Q: The target is the DUF3077 domain-containing protein from Escherichia marmotae, and the binder is a nanobody. Structures and binding effects alike are computed here; nothing has been measured in a laboratory. Residues are numbered sequentially along each chain shown.
Target sequence: MCNKNTPDAAAEAIKTLMHALIDINYTAGLAKNKKDAVFTSSVLESIQIIAEHALNKSQNILIADVQEVHHA
Starting nanobody: QVQLQESGGGLVQPGGSLRLSCAASGDIFSILMAGWYRQAPGHQRELVAVKGARGSENYTESVKGRFTISRDNARKMVYLQMNSLKPEDTAVYYCNALIKGRIGDSYRAGEYWGQGTQVTVSS

Modelled complex:
């Protein structure tokens, strides 16, 4: 491994995505259990936010790693 | 730990107004969804209003046009403005939220409930 003090970017990005999937699964379960159309609409909004944040964060981790390697 | 605390309940005459507040405390990354439920004696708890992080608002039919849910994300507050109150609005009102709160070394989505605040509309 290239740097013992810096987490592997691929591993960090995967961890970010796995945490988001855990939260999405939990949140979807709430909507399934309540079976309320009003509640479900708001849950879908929450799921979109969780997914978007995780995609953006993981992409930024990977882009920064590519830029660091290129300049090294 | 993340906690929710309601305030603003009380006794009001029919046609009157009340504003309920809900304060979220603890190590909070974000509030993903917040809302209000109510429960009258002998009845099941029912959804009143819900507000999403992107501003969607949804209400049960019996309160549309009379109640308004709002949020202050910076202060981690949720509000329910209740106008044109009727005796059938008498209930304990509960704050409910989906929150990414600190668990160990990370944040996790979880559902949280307040202890409730009594609203009584005299008939």
């Amino acid at each position: 491994m290239c740097n013992k003090n810096t987490p592997d970017a691929a591993a960090e990005a995967i961890k970010t995505l796995m945490h988001a999937l855990i939260d999405i699964n939990y949140t979807a379960g709430l909507a399934k259990n309540k079976k309320d159309a009003v509640f479900t609409s708001s849950v879908l909004e929450s799921i979109q936010i969780i997914a978007e944040h995780a995609l953006n964060k993981s992409q930024n981790i990977l882009i920064a790693d590519v830029q660091e390697v290129h300049h090294a | 730990q993340v906690q929710l605390q309601e305030s603003g309940g009380g006794l009001v005459q029919p046609g009157g107004s009340l504003r309920l507040s809900c304060a979220a405390s603890g190590d909070i990354f974000s509030i993903l969804m917040a809302g209000w439920y109510r429960q009258a004696p002998g009845h099941q708890r029912e959804l009143v209003a819900v507000k999403g992080a992107r501003g969607s608002e949804n209400y049960t039919e019996s309160v549309k046009g009379r109640f308004t849910i709002s949020r202050d994300n910076a202060r981690k507050m949720v509000y329910l403005q209740m106008n044109s109150l009727k005796p059938e609005d008498t209930a304990v009102y509960y704050c409910n939220a989906l929150i990414k709160g600190r668990i160990g070394d990370s944040y996790r989505a979880g559902e949280y409930w307040g202890q409730g605040t009594q609203v009584t509309v005299s008939s």
The first variant carries Asn96→Gly and Gly110→Leu, both in CDR3. Asn96 lies only marginally against the target's Lys34 and Phe39, and Gly110 just grazes the target's Tyr26. How should this variant be ranked against the starting design in binding the target?

A: Above it, by prediction, so both substitutions are carried into the working design. Leu110 now packs on the target's Tyr26, while Gly96 has no steady contact. A likely reason is that leucine offers Tyr26 a greasy surface that glycine lacks, though the two changes were not separated.

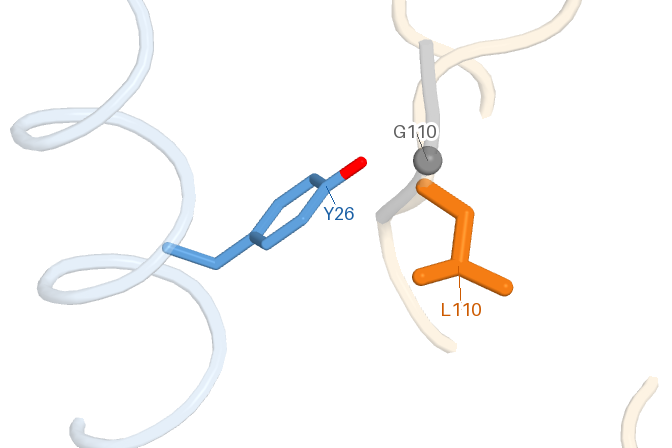
Close-up of Gly110→Leu near the target's Tyr26, with the old side chain in gray, the new one in orange and the target in blue. The close-ups each come from a single predicted structure, whose polar contacts are dashed; the text follows the consensus of the predictions, so the two can differ.

Q: Next come Leu98→Tyr and Glu111→Val, also in CDR3. Leu98 packs on the target's Tyr26 and Thr27. Glu111 packs on Tyr26 and Leu30 and hydrogen-bonds to Tyr26 through its backbone. Does this pair strengthen the binding of the nanobody to the target?

A: No, binding is predicted to get much weaker, and the working design stays as it was. The model finds no placement it trusts, so there are no new contacts to read. One plausible factor is the bulkier, polar tyrosine in place of a buried leucine; another is the loss of glutamate's charge. The pair cannot say which matters more.

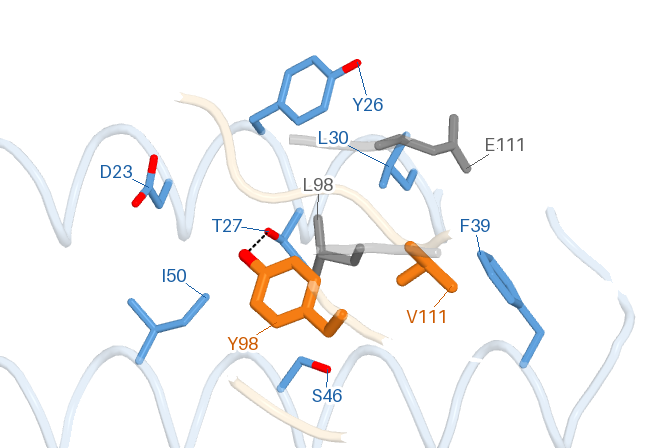
Close-up of Leu98→Tyr and Glu111→Val with the target's Asp23, Tyr26, Thr27, Leu30, Phe39, Ser46 and Ile50.

Q: Moving to CDR2, the variant is Arg54→Tyr with Ser56→His. Arg54 forms a salt bridge with the target's Glu52, packs on Glu45 and Ile49, and has a backbone hydrogen bond to Glu45. Ser56 hydrogen-bonds to Ser42 and Glu45. Is binding to the target worse or better?

A: Much worse, according to the prediction, and neither substitution is kept. Again no reliable pose emerges. Tyrosine has no positive charge to offer Glu45 and Glu52, which probably contributes, but the histidine changed at the same time.

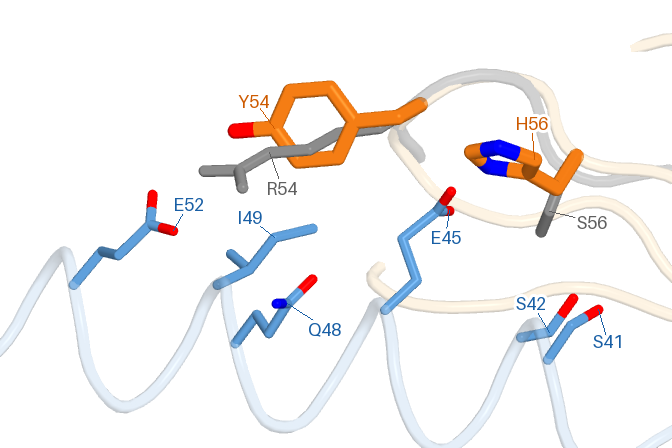
Close-up of Arg54→Tyr and Ser56→His, laid onto the earlier design's pose, with the target's Ser41, Ser42, Glu45, Gln48, Ile49 and Glu52.

Q: What about Ala109→Val alone, in CDR3? Ala109 packs on the target's Asp23 and hydrogen-bonds to it through its backbone. Does the substitution make this nanobody a better binder?

A: It's predicted to be no different, so Ala109 stays in the working design. Val109 keeps both contacts with Asp23 and adds packing on the target's Ile50. Elsewhere, though, Lys100 loses a hydrogen bond to His53 and Asp105 loses a salt bridge with Lys15, which may offset the extra greasy contact.

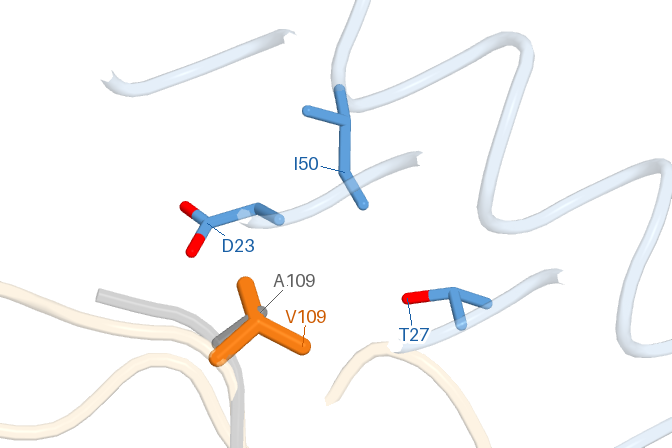
Close-up of Ala109→Val with the target's Asp23, Thr27 and Ile50.

Q: Two CDR3 neighbors change next: Asp105→Phe and Ser106→Lys. In the working design, Asp105 forms a salt bridge with the target's Lys15, and Ser106 lies lightly against Lys15 and His19. What does the pair do to the strength of the complex?

A: It weakens it greatly in the model, and the working design is unchanged. No dependable pose is found. The variant removes a negative charge facing Lys15 and adds a positive one nearby, so charge repulsion is a reasonable suspect, though the two effects are not separated.

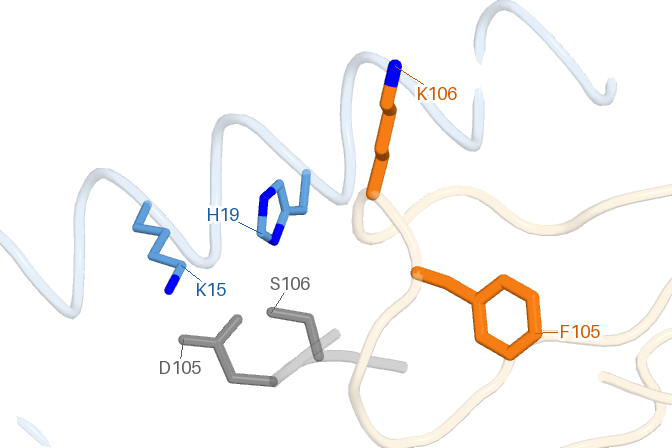
Close-up of Asp105→Phe and Ser106→Lys, laid onto the earlier design's pose, with the target's Lys15 and His19.

Q: Glu111→Asp comes alone. Glu111 has its backbone hydrogen bond to the target's Tyr26 and packs on Tyr26 and Leu30. How should the variant be ranked against the working design?

A: Below it, by prediction, so Glu111 stays. Asp111 still hydrogen-bonds to Tyr26, but no longer through its backbone, and its packing on Tyr26 and Leu30 is gone. The charge is preserved, so the shorter side chain is the likely problem.

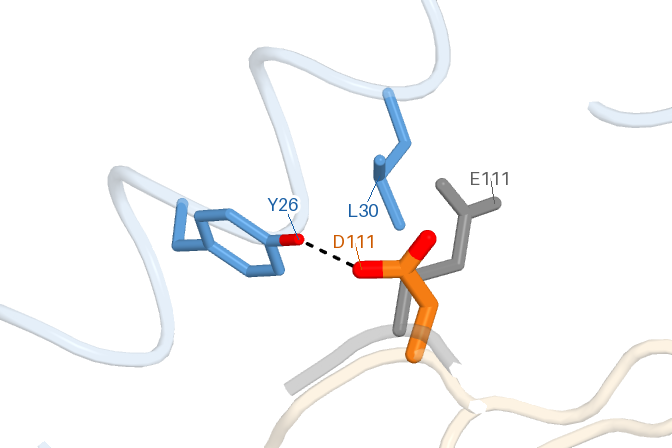
Close-up of Glu111→Asp with the target's Tyr26 and Leu30.

Q: Now four substitutions together: Ala53→Leu and Ser56→Thr in CDR2, Ser106→Tyr and Ala109→Val in CDR3. Ala53 has a backbone hydrogen bond to the target's Glu45, and Ser56 hydrogen-bonds to Ser42 and Glu45. Ser106 only grazes Lys15 and His19, while Ala109 bonds to and packs on Asp23. Do they strengthen binding?

A: Yes, binding is predicted to strengthen, and all four enter the working design. Leu53 keeps its backbone bond and packs on Ile49; Thr56 keeps a bond to Glu45; Tyr106 packs on His19; Val109 reaches Ile50. The added nonpolar and aromatic surface probably helps as a set, but no single change can take the credit.

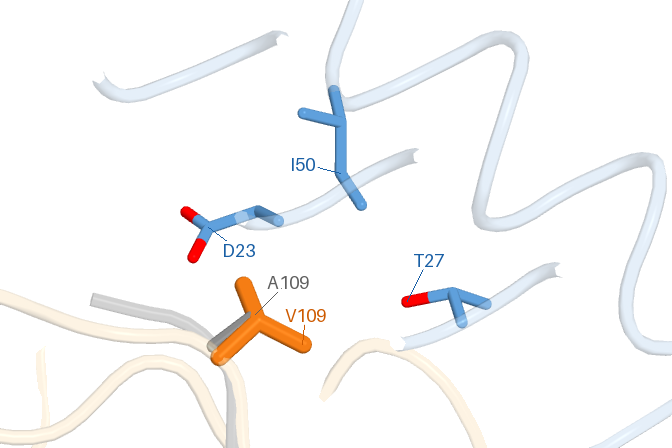
Close-up of Ala109→Val, one of the four substitutions, with the target's Asp23, Thr27 and Ile50.

Q: The new Val109 is then tested as Val109→Lys. The valine packs on the target's Asp23 and Ile50 and keeps the backbone bond to Asp23. Is binding worse or better?

A: Much worse in the prediction, so Val109 remains. The model cannot place this variant with confidence. Lysine's positive charge might seem suited to Asp23, but a long, charged side chain fits poorly beside nonpolar Ile50, which may be what counts.

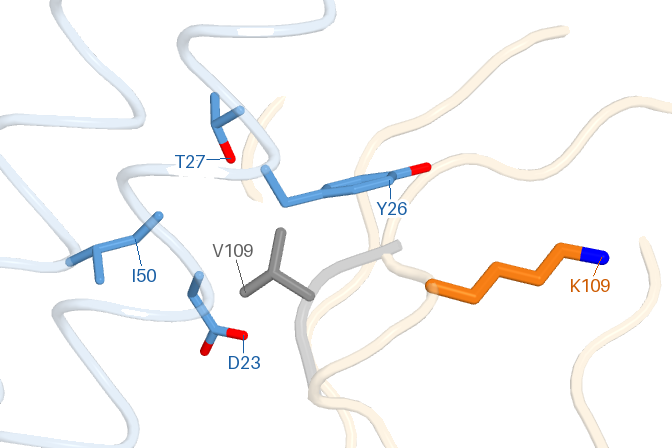
Close-up of Val109→Lys, laid onto the earlier design's pose, with the target's Asp23, Tyr26, Thr27 and Ile50.

Q: Gly96→Asn restores the starting residue at that CDR3 position. Gly96 has no steady contact with the target. Does this make the nanobody a better binder?

A: Yes, a better one by prediction, and Asn96 joins the working design. Asn96 doesn't hold a steady contact either. The visible changes lie in CDR2, where Thr56 gains packing on the target's Ser42 and Glu45 and a backbone hydrogen bond to Glu45. How residue 96 would bring that about is not clear from the contacts.

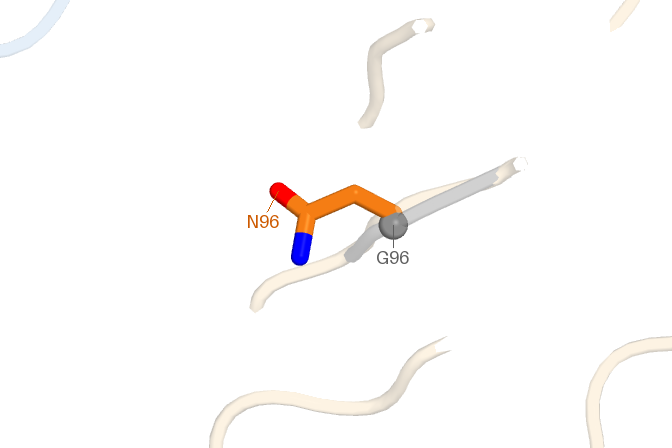
Close-up of Gly96→Asn, where no target residue is close enough to be drawn.

Q: Tyr106→Gln comes next in CDR3. Tyr106 packs on the target's His19. What does the substitution do to the strength of the complex?

A: Nothing notable is expected, and Tyr106 is kept. Gln106 gives up the packing but hydrogen-bonds to His19. A polar contact seems able to stand in for an aromatic one here.

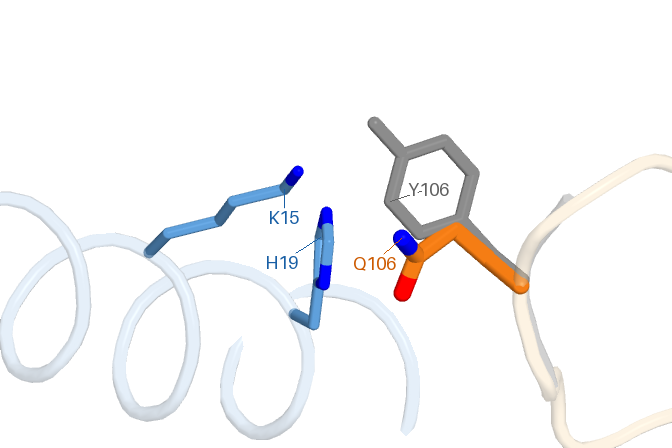
Close-up of Tyr106→Gln with the target's Lys15 and His19.

Q: And Tyr59→Arg, at the edge of CDR2? Tyr59 makes only slight contact with the target's Val38. How should this variant be ranked?

A: Level with the working design, by prediction, which therefore stays as it is. Arg59 has no steady contact with the target. With so little contact to lose, an indifferent result is unsurprising.

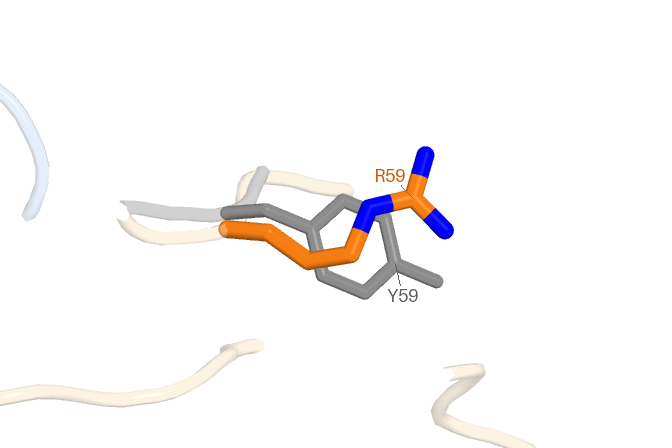
Close-up of Tyr59→Arg, where no target residue is close enough to be drawn.

Q: Another group of four: Val50→Leu and Asn58→Thr in CDR2, Leu98→Tyr and Tyr106→Leu in CDR3. Val50 lightly touches the target's Ser42. Asn58 packs on Val38 and hydrogen-bonds to Ser42. Leu98 lies loosely among Tyr26, Thr27, Leu30, Val43 and Ser46, and Tyr106 packs on His19. Does the group strengthen binding?

A: No, the prediction is much weaker binding, and none of the four is kept. No trustworthy pose is found. Tyrosine at 98 may again be too large and polar for its nonpolar surroundings, but three other changes share the blame.

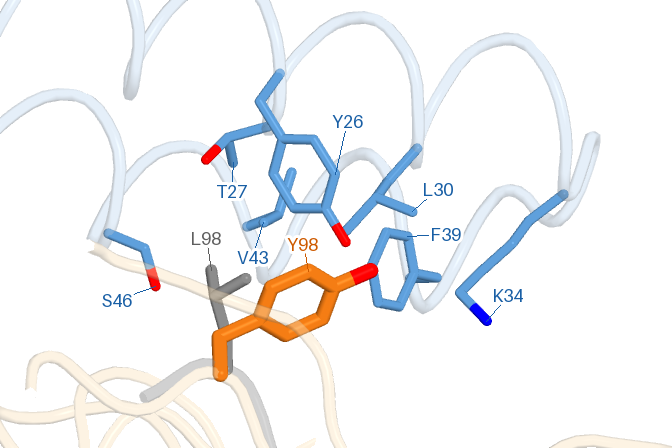
Close-up of Leu98→Tyr, laid onto the earlier design's pose, with the target's Tyr26, Thr27, Leu30, Lys34, Phe39, Val43 and Ser46.

Q: The next variant combines Leu53→Val and Gly55→Thr in CDR2 with Tyr106→His and Glu111→Asp in CDR3. Leu53 and Gly55 each have a backbone bond to the target's Glu45, and Leu53 also packs on Ile49. Tyr106 packs on His19. Glu111 now forms a salt bridge with Lys34, besides packing on Leu30 and bonding to Tyr26 through its backbone. Is binding worse or better?

A: Worse, the model predicts, and the working design holds. Val53, Thr55 and Asp111 all keep their main contacts, including the salt bridge, but His106 loses its hold on His19 and Thr56 no longer packs on Glu45. Those losses may explain the result, without isolating one substitution.

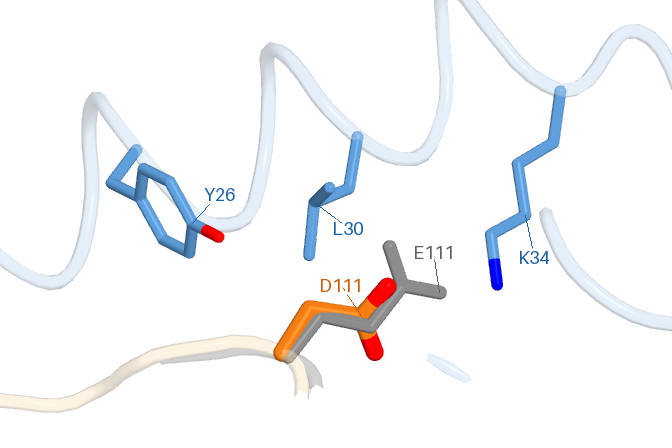
Close-up of Glu111→Asp, one of the four substitutions, with the target's Tyr26, Leu30 and Lys34.

Q: Two aromatic residues enter CDR3 together: Leu110→Phe and Glu111→Tyr. Leu110 packs on the target's Tyr26; Glu111 has its salt bridge with Lys34, its packing on Leu30 and its backbone bond to Tyr26. Does this make a better binder?

A: No, a worse one by prediction, so both old residues stay. Phe110 still packs on Tyr26, and Tyr111 packs on Tyr26, Leu30 and Phe39. But tyrosine lacks the negative charge that pairs with Lys34, and the additional packing apparently does not make up for it.

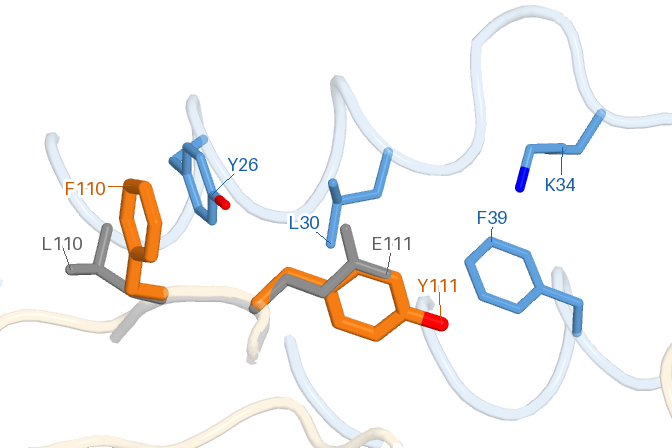
Close-up of Leu110→Phe and Glu111→Tyr with the target's Tyr26, Leu30, Lys34 and Phe39.

Q: Four more go in together: Gly52→Arg and Arg54→Lys in CDR2, Tyr106→Leu and Val109→Thr in CDR3. Gly52 grazes the target's Glu45. Arg54 bridges to Glu52, packs on Glu45 and Ile49, and bonds to Glu45 through its backbone. Tyr106 packs on His19, and Val109 on Asp23 and Ile50, with a backbone bond to Asp23. What happens to the strength of the complex?

A: It is predicted to fall sharply, and the working design is unchanged. Arg52 gains a salt bridge with Glu45 and a hydrogen bond to Ser42, and Thr109 gains a second bond to Asp23. Against that, Lys54 loses the salt bridge with Glu52, Leu106 barely meets His19, and Thr109 no longer packs on Ile50. The lost contacts seem to outweigh the new ones, but their shares are unknown.

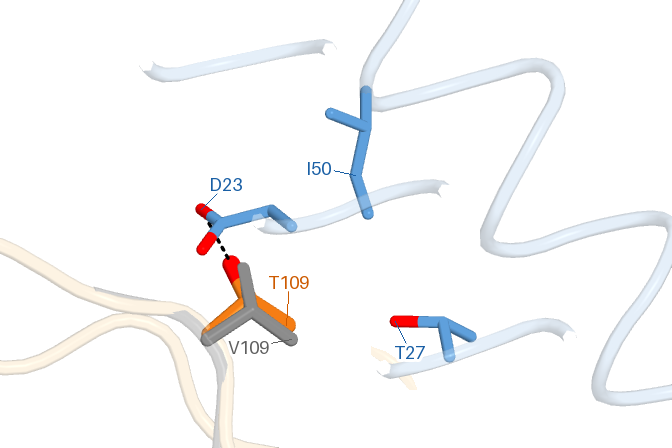
Close-up of Val109→Thr, one of the four substitutions, with the target's Asp23, Thr27 and Ile50.

Q: This variant has Thr56→Ser and Asn58→Asp in CDR2, and Gly101→Ala and Leu110→Arg in CDR3. Thr56 packs on the target's Ser42 and Glu45 and hydrogen-bonds to Glu45. Asn58 packs on Val38 and bonds to Ser42. Gly101 has no steady contact, and Leu110 packs on Tyr26. How should it be ranked?

A: Below the working design, by prediction, so nothing is carried forward. Ser56 keeps a bond to Glu45 but loses its packing, and Asp58 loses its bond to Ser42. Arg110 still packs on Tyr26, and Ala101 remains without steady contact. The weaker CDR2 contacts are a likely cause, though not a proven one.

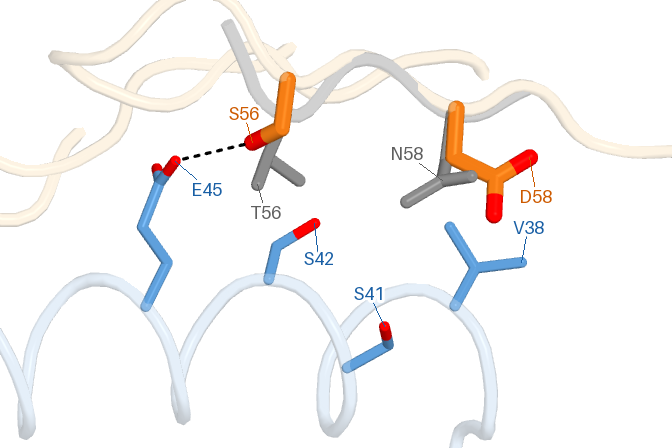
Close-up of Thr56→Ser and Asn58→Asp with the target's Val38, Ser41, Ser42 and Glu45.

Q: Gly52→Leu in CDR2 is paired with Glu111→Ser in CDR3. Gly52 lightly touches the target's Glu45, and Glu111 has the same three contacts as before, with Tyr26, Leu30 and Lys34. Does the pair strengthen binding?

A: No, binding is predicted to weaken, and neither is kept. Leu52 packs on Ser42 and Glu45, and Ser111 keeps the backbone bond to Tyr26 and packs on Leu30. Serine, however, is uncharged and cannot bridge to Lys34, which probably costs something. Leu53 also loses its backbone bond to Glu45.

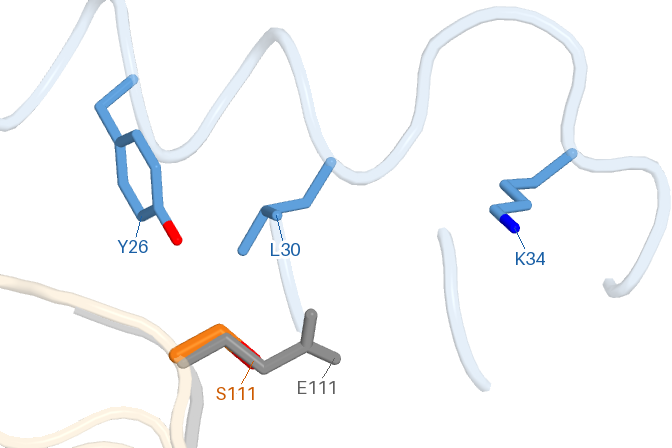
Close-up of Glu111→Ser with the target's Tyr26, Leu30 and Lys34.

Q: Phe29→Leu in CDR1 comes with Glu111→Trp in CDR3. Phe29 packs on the target's His53, while Glu111 still bridges to Lys34, packs on Leu30 and bonds to Tyr26. Is binding worse or better?

A: Much worse, by prediction, and the working design stands. Leu29 has no steady contact with the target. Trp111 packs on Tyr26, Leu30 and Phe39 but cannot replace the salt bridge. Losing an aromatic contact and a charge pair together is a plausible explanation, and Thr56 also loses contacts with Ser42 and Glu45.

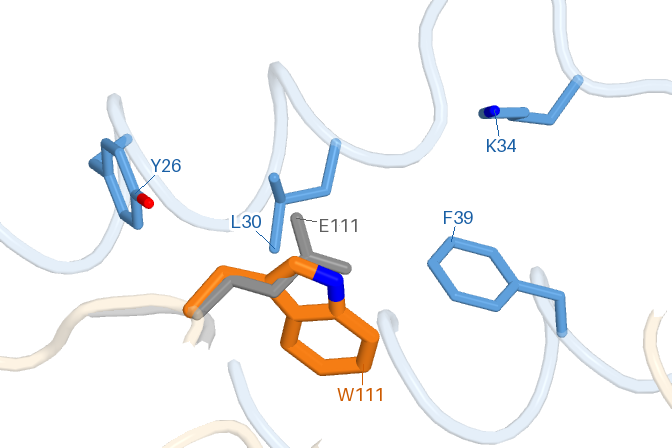
Close-up of Glu111→Trp with the target's Tyr26, Leu30, Lys34 and Phe39.

Q: Which design is the overall best?

A: The one reached with Gly96→Asn. It differs from the start by Ala53→Leu, Ser56→Thr, Ser106→Tyr, Ala109→Val and Gly110→Leu, and is predicted to bind far better than the starting nanobody.
Final nanobody: QVQLQESGGGLVQPGGSLRLSCAASGDIFSILMAGWYRQAPGHQRELVAVKGLRGTENYTESVKGRFTISRDNARKMVYLQMNSLKPEDTAVYYCNALIKGRIGDYYRVLEYWGQGTQVTVSS

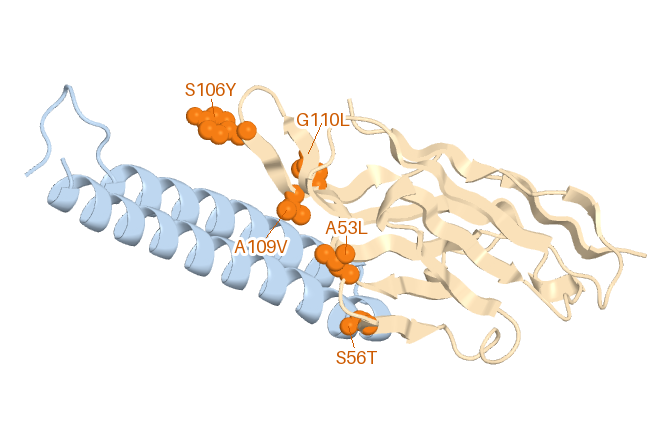
The whole final complex, with the target in pale blue, the nanobody in pale orange and the side chains that differ from the start as orange spheres.

Q: What does this target want from a binder?

A: The predictions favor matching its charges while covering its nonpolar patches. At 111, glutamate is the clearest preference: every replacement tried is predicted to be worse, and aspartate is so even on its own. Length and negative charge both appear to matter, near Leu30 and Lys34.

At 109, a small side chain suits the space by Asp23 and Ile50. Alanine and valine rank about level in the one direct comparison, and lysine is to be avoided. At 54, arginine faces Glu45 and Glu52; tyrosine and lysine appear only in losing combinations, so the case for arginine is strong but not isolated.

Leucine at 110 packs on Tyr26 and leucine at 53 on Ile49, both within improved combinations. Threonine at 56 and asparagine at 58 serve the polar edge around Ser42 and Glu45. Leucine at 98 looks safer than tyrosine, which is present in two much weaker variants. Phenylalanine at 29 meets His53, but its importance is untested alone.

Position 106 accepts tyrosine or glutamine against His19, and position 59 tolerates arginine. The broader caution is that extra packing does not reliably repay a lost charge pair, and that a residue without contacts, such as 96, can still shift the prediction.